# Mutating a nanobody against RuvX

The target is the Holliday junction resolvase RuvX from Flavobacteriaceae.

Target sequence: MRTIGIRANPKEIFFAVIEQNKGENTVLVIDKLILPISLSTPDKLNFIRKTIIDIINQYQVTKAGIKITEGNAQSISIERVSIEAVIQELFSSCSVQKYFGGNISKISRLLCIGNNGDFKKIVSGEQIPIGLEFLKDNNDQEREAVLSALAALNL

Starting nanobody, numbered sequentially along the chain: QVQLQESGGGLVQAGGSLRLSCAASGTKENPWSMGWYRQAPGKEREFVAAIFAMVFRFYADSVKGRFTISRDNAKNTVYLQMNSLKPEDTAVYYCAVQGRKKRSRADDDYWGQGTQVTVSS

Modelled complex:
């Protein structure tokens, strides 16, 4: 079984793919899409949709998750919300069988971790769990993508 | 003050099996992460296996398919079932536990004293 976790911003789409085989979890990839500056908004959204579907097909992903803009965010980026909406749409229109779009609280619940503070500490790199030391070399959005891919295992 | 007690090490022939146990005491909360590391003479300590949260199991490539980690949350105990043992598995095996703290110094991992595993050819 393979999952994808996604964390988007207006310039880059971070993603991670995790394989679970006989109860063992393996991070297959942590990477990003750099969004071409020259694309108009419709062409950018189309590029995102096509590229993520290709990744889903390449890795044979069956479950997906995206961390979305918090409802209480200090500022809301219309561009980021549009990107998040396209990604959620593509989950419903491809081979993905189960998916979520969720805030920190939903991801924490799916991860079976006790609170949003613990999620934030992992994301910031302040508290890297035993067995996940490889995340120390990643940035916050890469860590969020990995956590979203792990959370999708429990869909 | 968390204390860890490893057991189950010993001498075994190649192809054999051992089961390590690590009981955590001195905490009222389930550990956030529990796992096993090992250190062979003259080498750096290396990751073997861990359980993150209560469900996500991770393994080093060198032990996948041969080792199985599990935990009993009621007893705060983690187990490492080691099958198809090879001479290169010879090491001191250390239990590691990362507790949950409200004030969070996440760098407060707790370590056992280690248990020797020796695999002869």
């Amino acid at each position: 079984m393979r999952t994808i976790g996604i964390r988007a911003n207006p310039k880059e789409i971070f993603f991670a793919v995790i394989e679970q085989n006989k109860g063992e979890n393996t991070v297959l990839v942590i990477d990003k899409l750099i969004l071409p500056i020259s694309l108009s908004t419709p062409d950018k959204l189309n590029f995102i949709r096509k590229t993520i579907i290709d990744i889903i097909n390449q890795y044979q992903v069956t479950k997906a998750g995206i961390k979305i803009t918090e409802g209480n965010a200090q500022s809301i980026s219309i561009e980021r919300v549009s990107i998040e909406a396209v990604i959620q749409e593509l989950f419903s229109s491809c081979s993905v069988q189960k998916y979520f779009g969720g805030n920190i609280s939903k991801i924490s619940r799916l991860l079976c971790i006790g609170n949003n503070g613990d999620f934030k500490k992992i994301v910031s790199g302040e508290q890297i769990p035993i067995g996940l030391e490889f995340l120390k070399d990643n940035n916050d959005q890469e860590r969020e993508a990995v956590l979203s891919a792990l959370a999708a295992l429990n869909l | 003050q968390v204390q860890l007690q490893e057991s189950g090490g010993g001498l075994v022939q190649a192809g054999g099996s051992l089961r390590l146990s690590c009981a955590a005491s001195g905490t009222k909360e389930n550990p956030w992460s529990m796992g096993w590391y090992r250190q062979a003479p003259g080498k750096e300590r290396e990751f073997v296996a861990a359980i993150f949260a209560m469900v996500f199991r991770f393994y080093a490539d060198s032990v996948k398919g041969r080792f199985t980690i599990s935990r009993d949350n009621a007893k705060n105990t983690v187990y490492l079932q080691m099958n198809s043992l090879k001479p290169e598995d010879t090491a001191v095996y250390y239990c590691a536990v990362q507790g949950r703290k409200k004030r969070s110094r996440a760098d407060d991992d707790y370590w056992g004293q280690g248990t020797q595993v020796t695999v002869s050819s």

All structures and binding effects described here were computed, not measured.

## 1. S33A/F56L

In the starting binder, the first running best, Ser33 of CDR1 touched target Pro129 and Ile130 and hydrogen-bonded to the Ile130 backbone. Phe56 of CDR2 lay against target Leu111, Leu150 and Leu153.

Predicted affinity following S33A/F56L turned out far lower. Ala33 retained only contact with Ile130, and Leu56 only with Leu150. Losing either the hydrogen bond or the hydrophobic coverage could explain this.

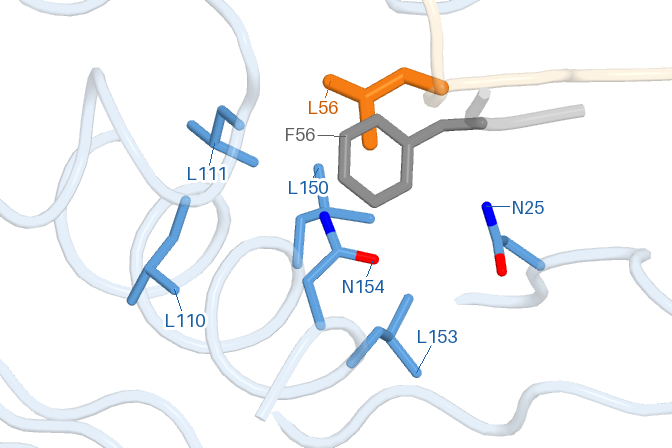
F56L near target Leu111, Leu150 and Leu153, with the old side chain gray, the new one orange and target residues blue. Each close-up shows one of several predicted models, with close polar atoms joined by dashes; the text follows the consensus of the predictions, so the two can differ.

## 2. S33V/A50N/F52L/Q98L

Binder Ser33, Ala50 and Gln98 all met target Ile130, and Gln98 also hydrogen-bonded to the Ile128 backbone. Binder Phe52 reached target Ile113, Ile122, Pro129, Leu132, Leu147 and Leu150.

Once these mutations were introduced, the predicted interaction weakened sharply. No reliable complex emerged, perhaps because the surface around Ile130 became crowded and lost its hydrogen bonds.

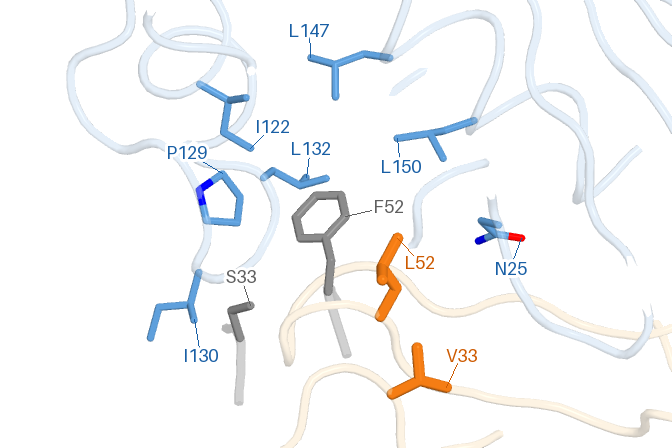
F52L and S33V near target Pro129, Ile130 and Leu132.

## 3. F52I/V97I

Binder Phe52 covered that broad hydrophobic patch, while Val97 in CDR3 only grazed target Ile130.

The prediction flagged affinity as roughly flat, so the start remained the running best. Ile52 kept only Leu132, but binder Trp32 traded target Asp118 and Gln127 for Leu111 and Ile113, possibly compensating. Ile97 remained marginal.

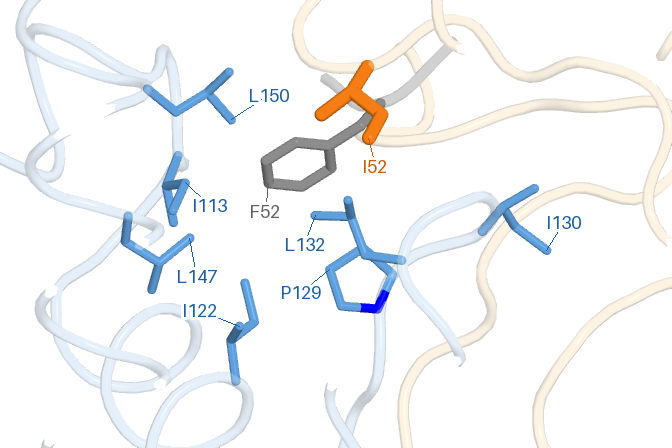
F52I among target Ile113, Ile122, Leu132 and Leu150.

## 4. S33R/R57K/R100H/K101Y

Binder Ser33 bonded to target Ile130, the Arg57 backbone bonded to target Asn25, and Arg100 formed a salt bridge with target Asp118. Binder Lys101 had no stable partner.

Computed affinity following these mutations was far lower, and the binder could not be placed reliably. Arginine may be too bulky at 33, and a mostly neutral histidine would replace the salt bridge poorly.

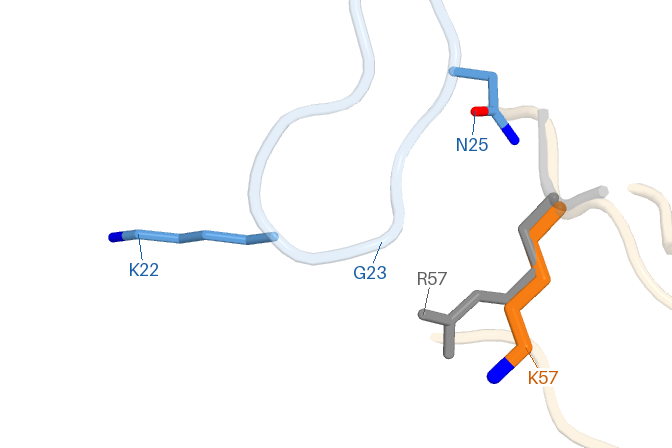
R57K, laid onto the earlier design's pose, near target Lys22, Gly23 and Asn25.

## 5. A53F/R57S/V97I/R100S

Binder Ala53 brushed target Leu111, Cys112 and Ile113, and Val97 brushed Ile130. Arg57 held target Asn25, and Arg100 held Asp118.

With these mutations in place, the modelled interaction weakened. Phe53 settled against Ile113 and Ile122, and Ser57 preserved the backbone bonds. Ser100 offered Asp118 only a hydrogen bond, making the lost charge pairing a plausible cost.

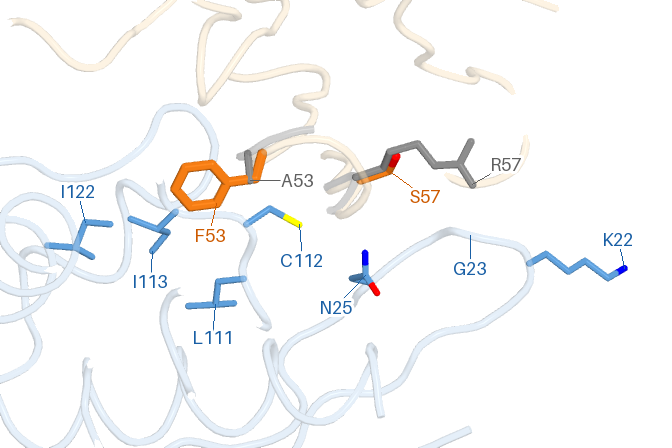
R57S and A53F near target Asn25, Ile113 and Ile122.

## 6. Q98E/D108K

Binder Gln98 bonded to the target's Ile128 backbone and touched Pro129 and Ile130. Asp108, also in CDR3, had no steady contact.

Predicted affinity was flagged as up, and this variant became the running best. Glu98 kept contact with Ile130, Lys108 found no partner, and binder Trp32 gained target Pro129. These contacts do not readily explain the gain.

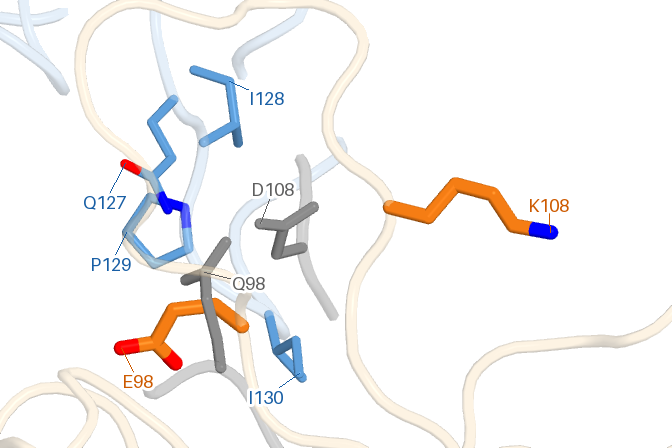
Q98E and D108K with target Ile128, Pro129 and Ile130.

## 7. G35V/A50I/F56W/R105S

Binder Gly35 and Ala50 sat by target Ile130, and Phe56 by the helical leucines. Binder Arg105 touched target Gly125 and Glu126, bonding to the Gly125 backbone, but lay near the like-charged Arg143.

Expected affinity turned out far below the running best, with no dependable binding arrangement. Enlarging positions 35 and 50 may have left Ile130 too little room.

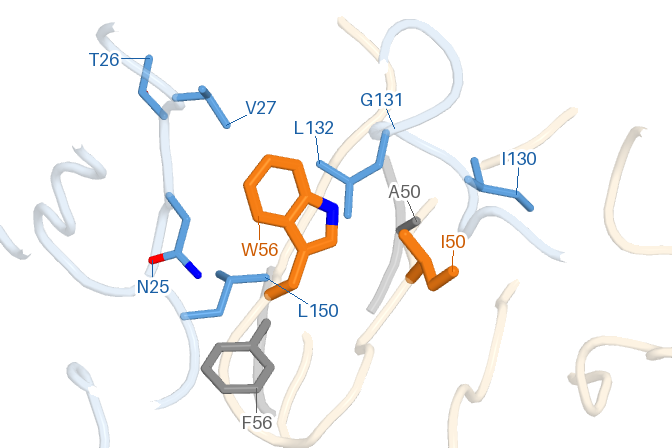
F56W and A50I near target Ile130, Leu132 and Leu150.

## 8. R57F/V97I/G99T/K102V

In the running best, binder Arg57 bonded to target Gly23 as well as Asn25, and the Gly99 backbone bonded to Gln127. Val97 and Lys102 skimmed target Ile130 and Glu126, respectively.

Once these mutations were made, the predicted interaction weakened. Phe57 kept Asn25 but lost Gly23, Thr99 and Val102 had no steady partners, and binder Ser33 lost its bond to Ile130. The missing hydrogen bonds probably contributed.

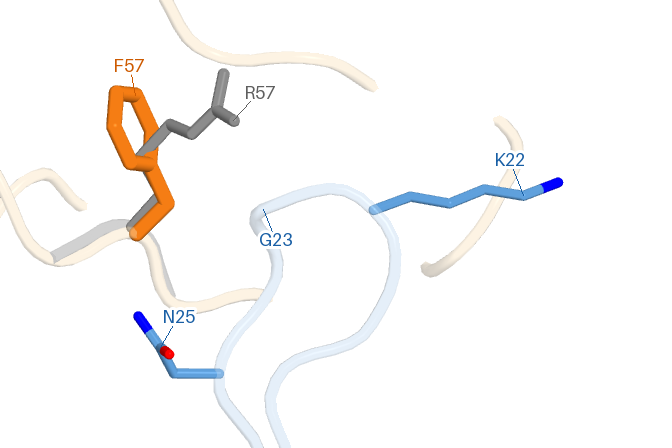
R57F beside target Lys22, Gly23 and Asn25.

## 9. G35V/G99Q/R100I/D109M

Binder Gly35 and Asp109 bordered target Ile130, while Gly99 bonded to Gln127 and Arg100 paired with Asp118.

The prediction flagged affinity as sharply down and yielded no trustworthy complex. Crowding at 35 and removal of the salt bridge are both candidate causes.

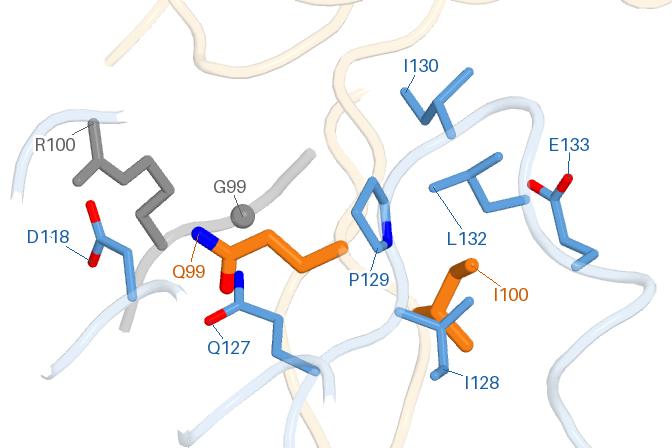
R100I and G99Q, laid onto the earlier design's pose, near target Asp118 and Gln127.

## 10. M34V/A106L/D107S/D109I

Binder Met34 grazed target Ile130, and Asp109 rested against it. Ala106 and Asp107 made no lasting contact.

Predicted affinity following these mutations turned out higher, giving a new running best. Val34 still grazed Ile130, Ile109 lay against it, and Leu106 and Ser107 had no steady partners. The pose shifted: binder Trp32 left target Asp118, Ile122 and Gln127 for Cys112, Ile113 and a hydrogen bond to the Leu111 backbone. Isoleucine probably suits nonpolar Ile130 better than aspartate, although no variant isolated that mutation.

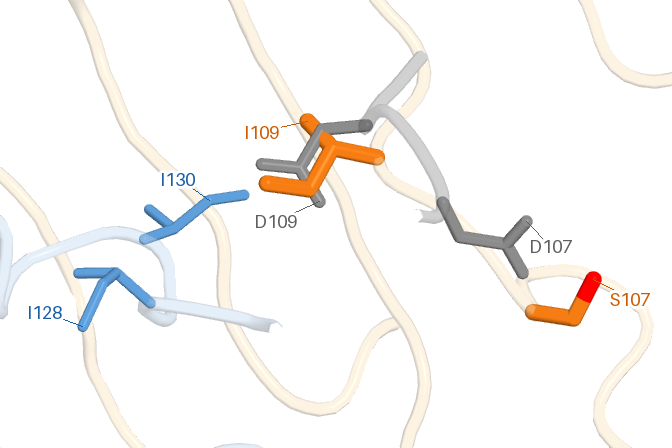
D109I and D107S near target Ile128 and Ile130, with the old binder laid onto the new pose.

## 11. R100G/I109Y

Binder Arg100 now touched target Ile113 and hydrogen-bonded to Gly114 and Gln127, besides pairing with Asp118. Ile109 met target Ile130.

Once R100G/I109Y was introduced, the computed interaction weakened greatly. Gly100 held nothing steadily, and the pose shifted, returning binder Trp32 toward its earlier partners. Tyr109 added hydrogen bonds to target Ile128 and Glu133, which apparently could not replace the arginine's network.

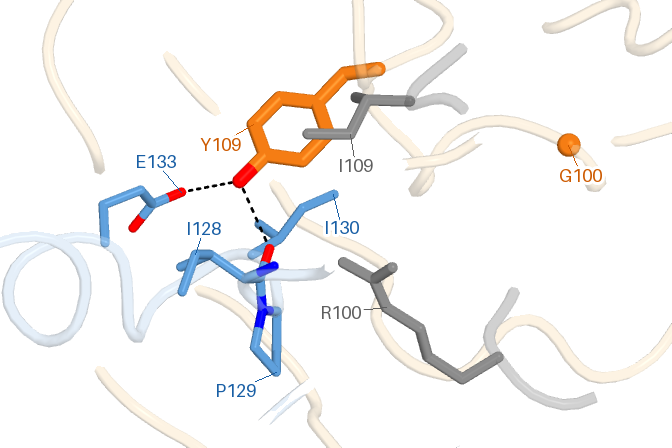
R100G and I109Y near target Ile128, Ile130 and Glu133, with the old binder laid onto the new pose.

## 12. G35M/A53M/F58Y/K102S

Binder Phe58 nestled among target Asn25, Leu132, Phe134 and Leu150. Gly35, Ala53 and Lys102 lightly touched target Ile130, Leu111 and Gly114, respectively.

Modelled affinity was flagged as far down, and the binder's placement was uncertain. Position 35 may again have been overfilled, or tyrosine's hydroxyl may have suited the largely nonpolar site poorly.

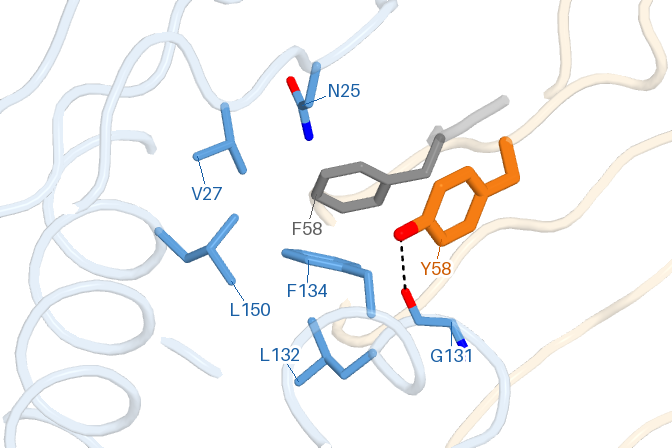
F58Y among target Asn25, Leu132, Phe134 and Leu150.

## 13. F52V/F58A/R100K/I109W

Binder Phe52 and Phe58 shared target Leu132 and Leu150. Arg100 engaged target Asp118 and its neighbors, and Ile109 met Ile130.

Predicted affinity following these mutations was far lower, without a credible complex. Shrinking both aromatics probably stripped hydrophobic coverage, and lysine keeps arginine's charge but offers fewer hydrogen-bonding options.

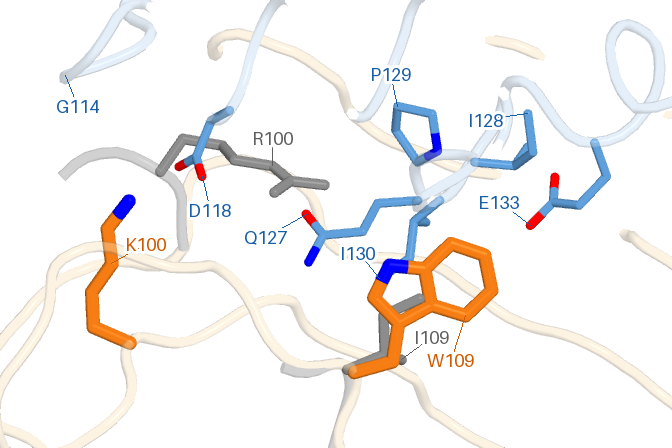
R100K and I109W, laid onto the earlier design's pose, near target Asp118, Gln127 and Ile130.

## 14. F52S/M54I/F58L/E98Y

Binder Phe52 and Phe58 covered the Leu132 patch of the target, and Met54 touched its Cys112. In this running best, Glu98 met target Pro129 and Ile130 and bonded to the Ile130 backbone.

With these mutations introduced, the predicted interaction weakened severely, and no convincing pose remained. Polar serine seems a poor cover for the patch, and tyrosine may be too large at 98.

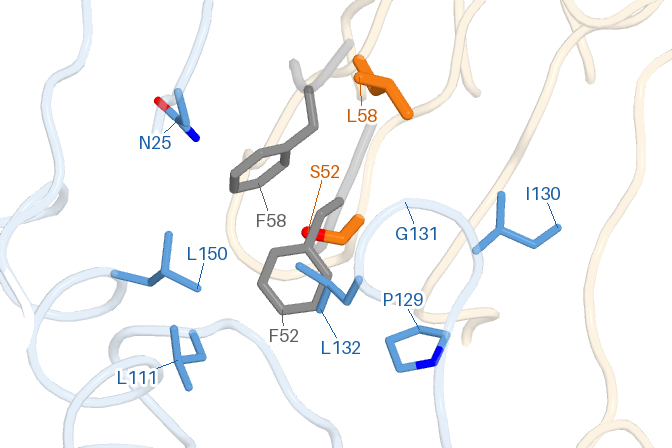
F58L and F52S near target Pro129, Leu132 and Leu150.

## 15. V55L/F58I/V97A/E98R

Binder Val55 and Val97 brushed target Asn154 and Ile130, respectively. Phe58 occupied its hydrophobic site, and Glu98 bonded to target Ile130.

The prediction flagged affinity as sharply down, leaving the complex unresolved. Losing the ring at 58 or reversing the charge at 98 could be responsible.

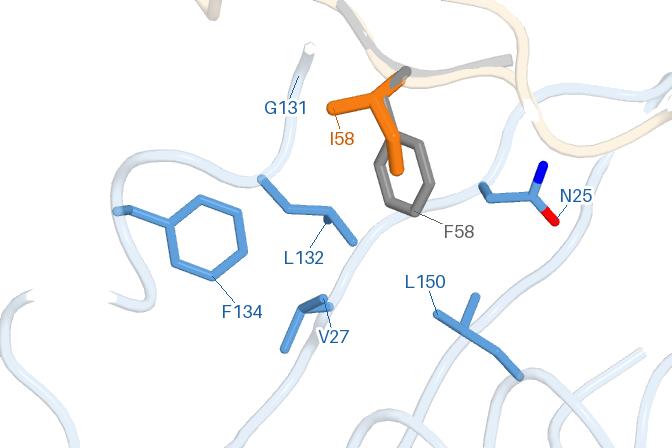
F58I among target Asn25, Leu132, Phe134 and Leu150.

## What the predictions favor

Variant 10 was the overall best, carrying Q98E/D108K and M34V/A106L/D107S/D109I. It was predicted to bind far better than the start, with a confidently modelled interface.

Final sequence: QVQLQESGGGLVQAGGSLRLSCAASGTKENPWSVGWYRQAPGKEREFVAAIFAMVFRFYADSVKGRFTISRDNAKNTVYLQMNSLKPEDTAVYYCAVEGRKKRSRLSKIYWGQGTQVTVSS

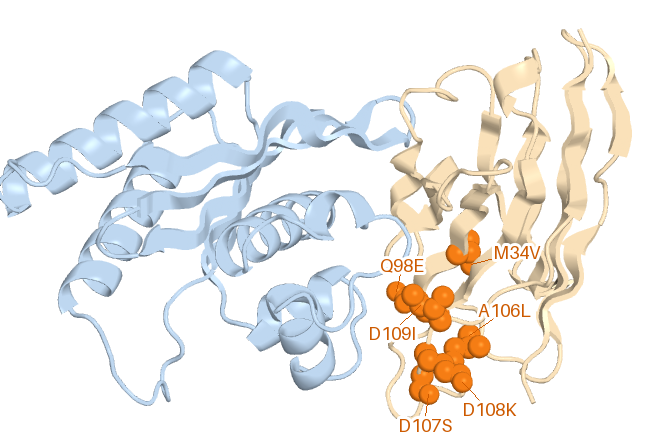
The final complex, with the target pale blue, the binder pale orange and side chains differing from the start as orange spheres.

Because mutations always came in groups, these preferences are inferences. The predictions favor a close fit around target Ile130, with small binder residues at 33, 35 and 50, glutamate at 98 and isoleucine at 109. Nearby, binder Tyr37 bonds to target Glu133.

The target's hydrophobic surface around Leu132, Phe134, Leu150 and Leu153 favors binder Phe56 and Phe58, plus a sizeable nonpolar residue at 52, where isoleucine was tolerated alongside V97I. Binder Trp32 covers target Cys112, Ile113 and Pro129. For polar anchors, the predictions favor Arg100 against target Asp118 and Arg57 along the target's Lys22 to Asn25 stretch.

They disfavor enlarging Gly35 or Ala50 and replacing Ser33, Phe56, Arg57, Phe58 or Arg100: every variant that did so was predicted to bind more weakly.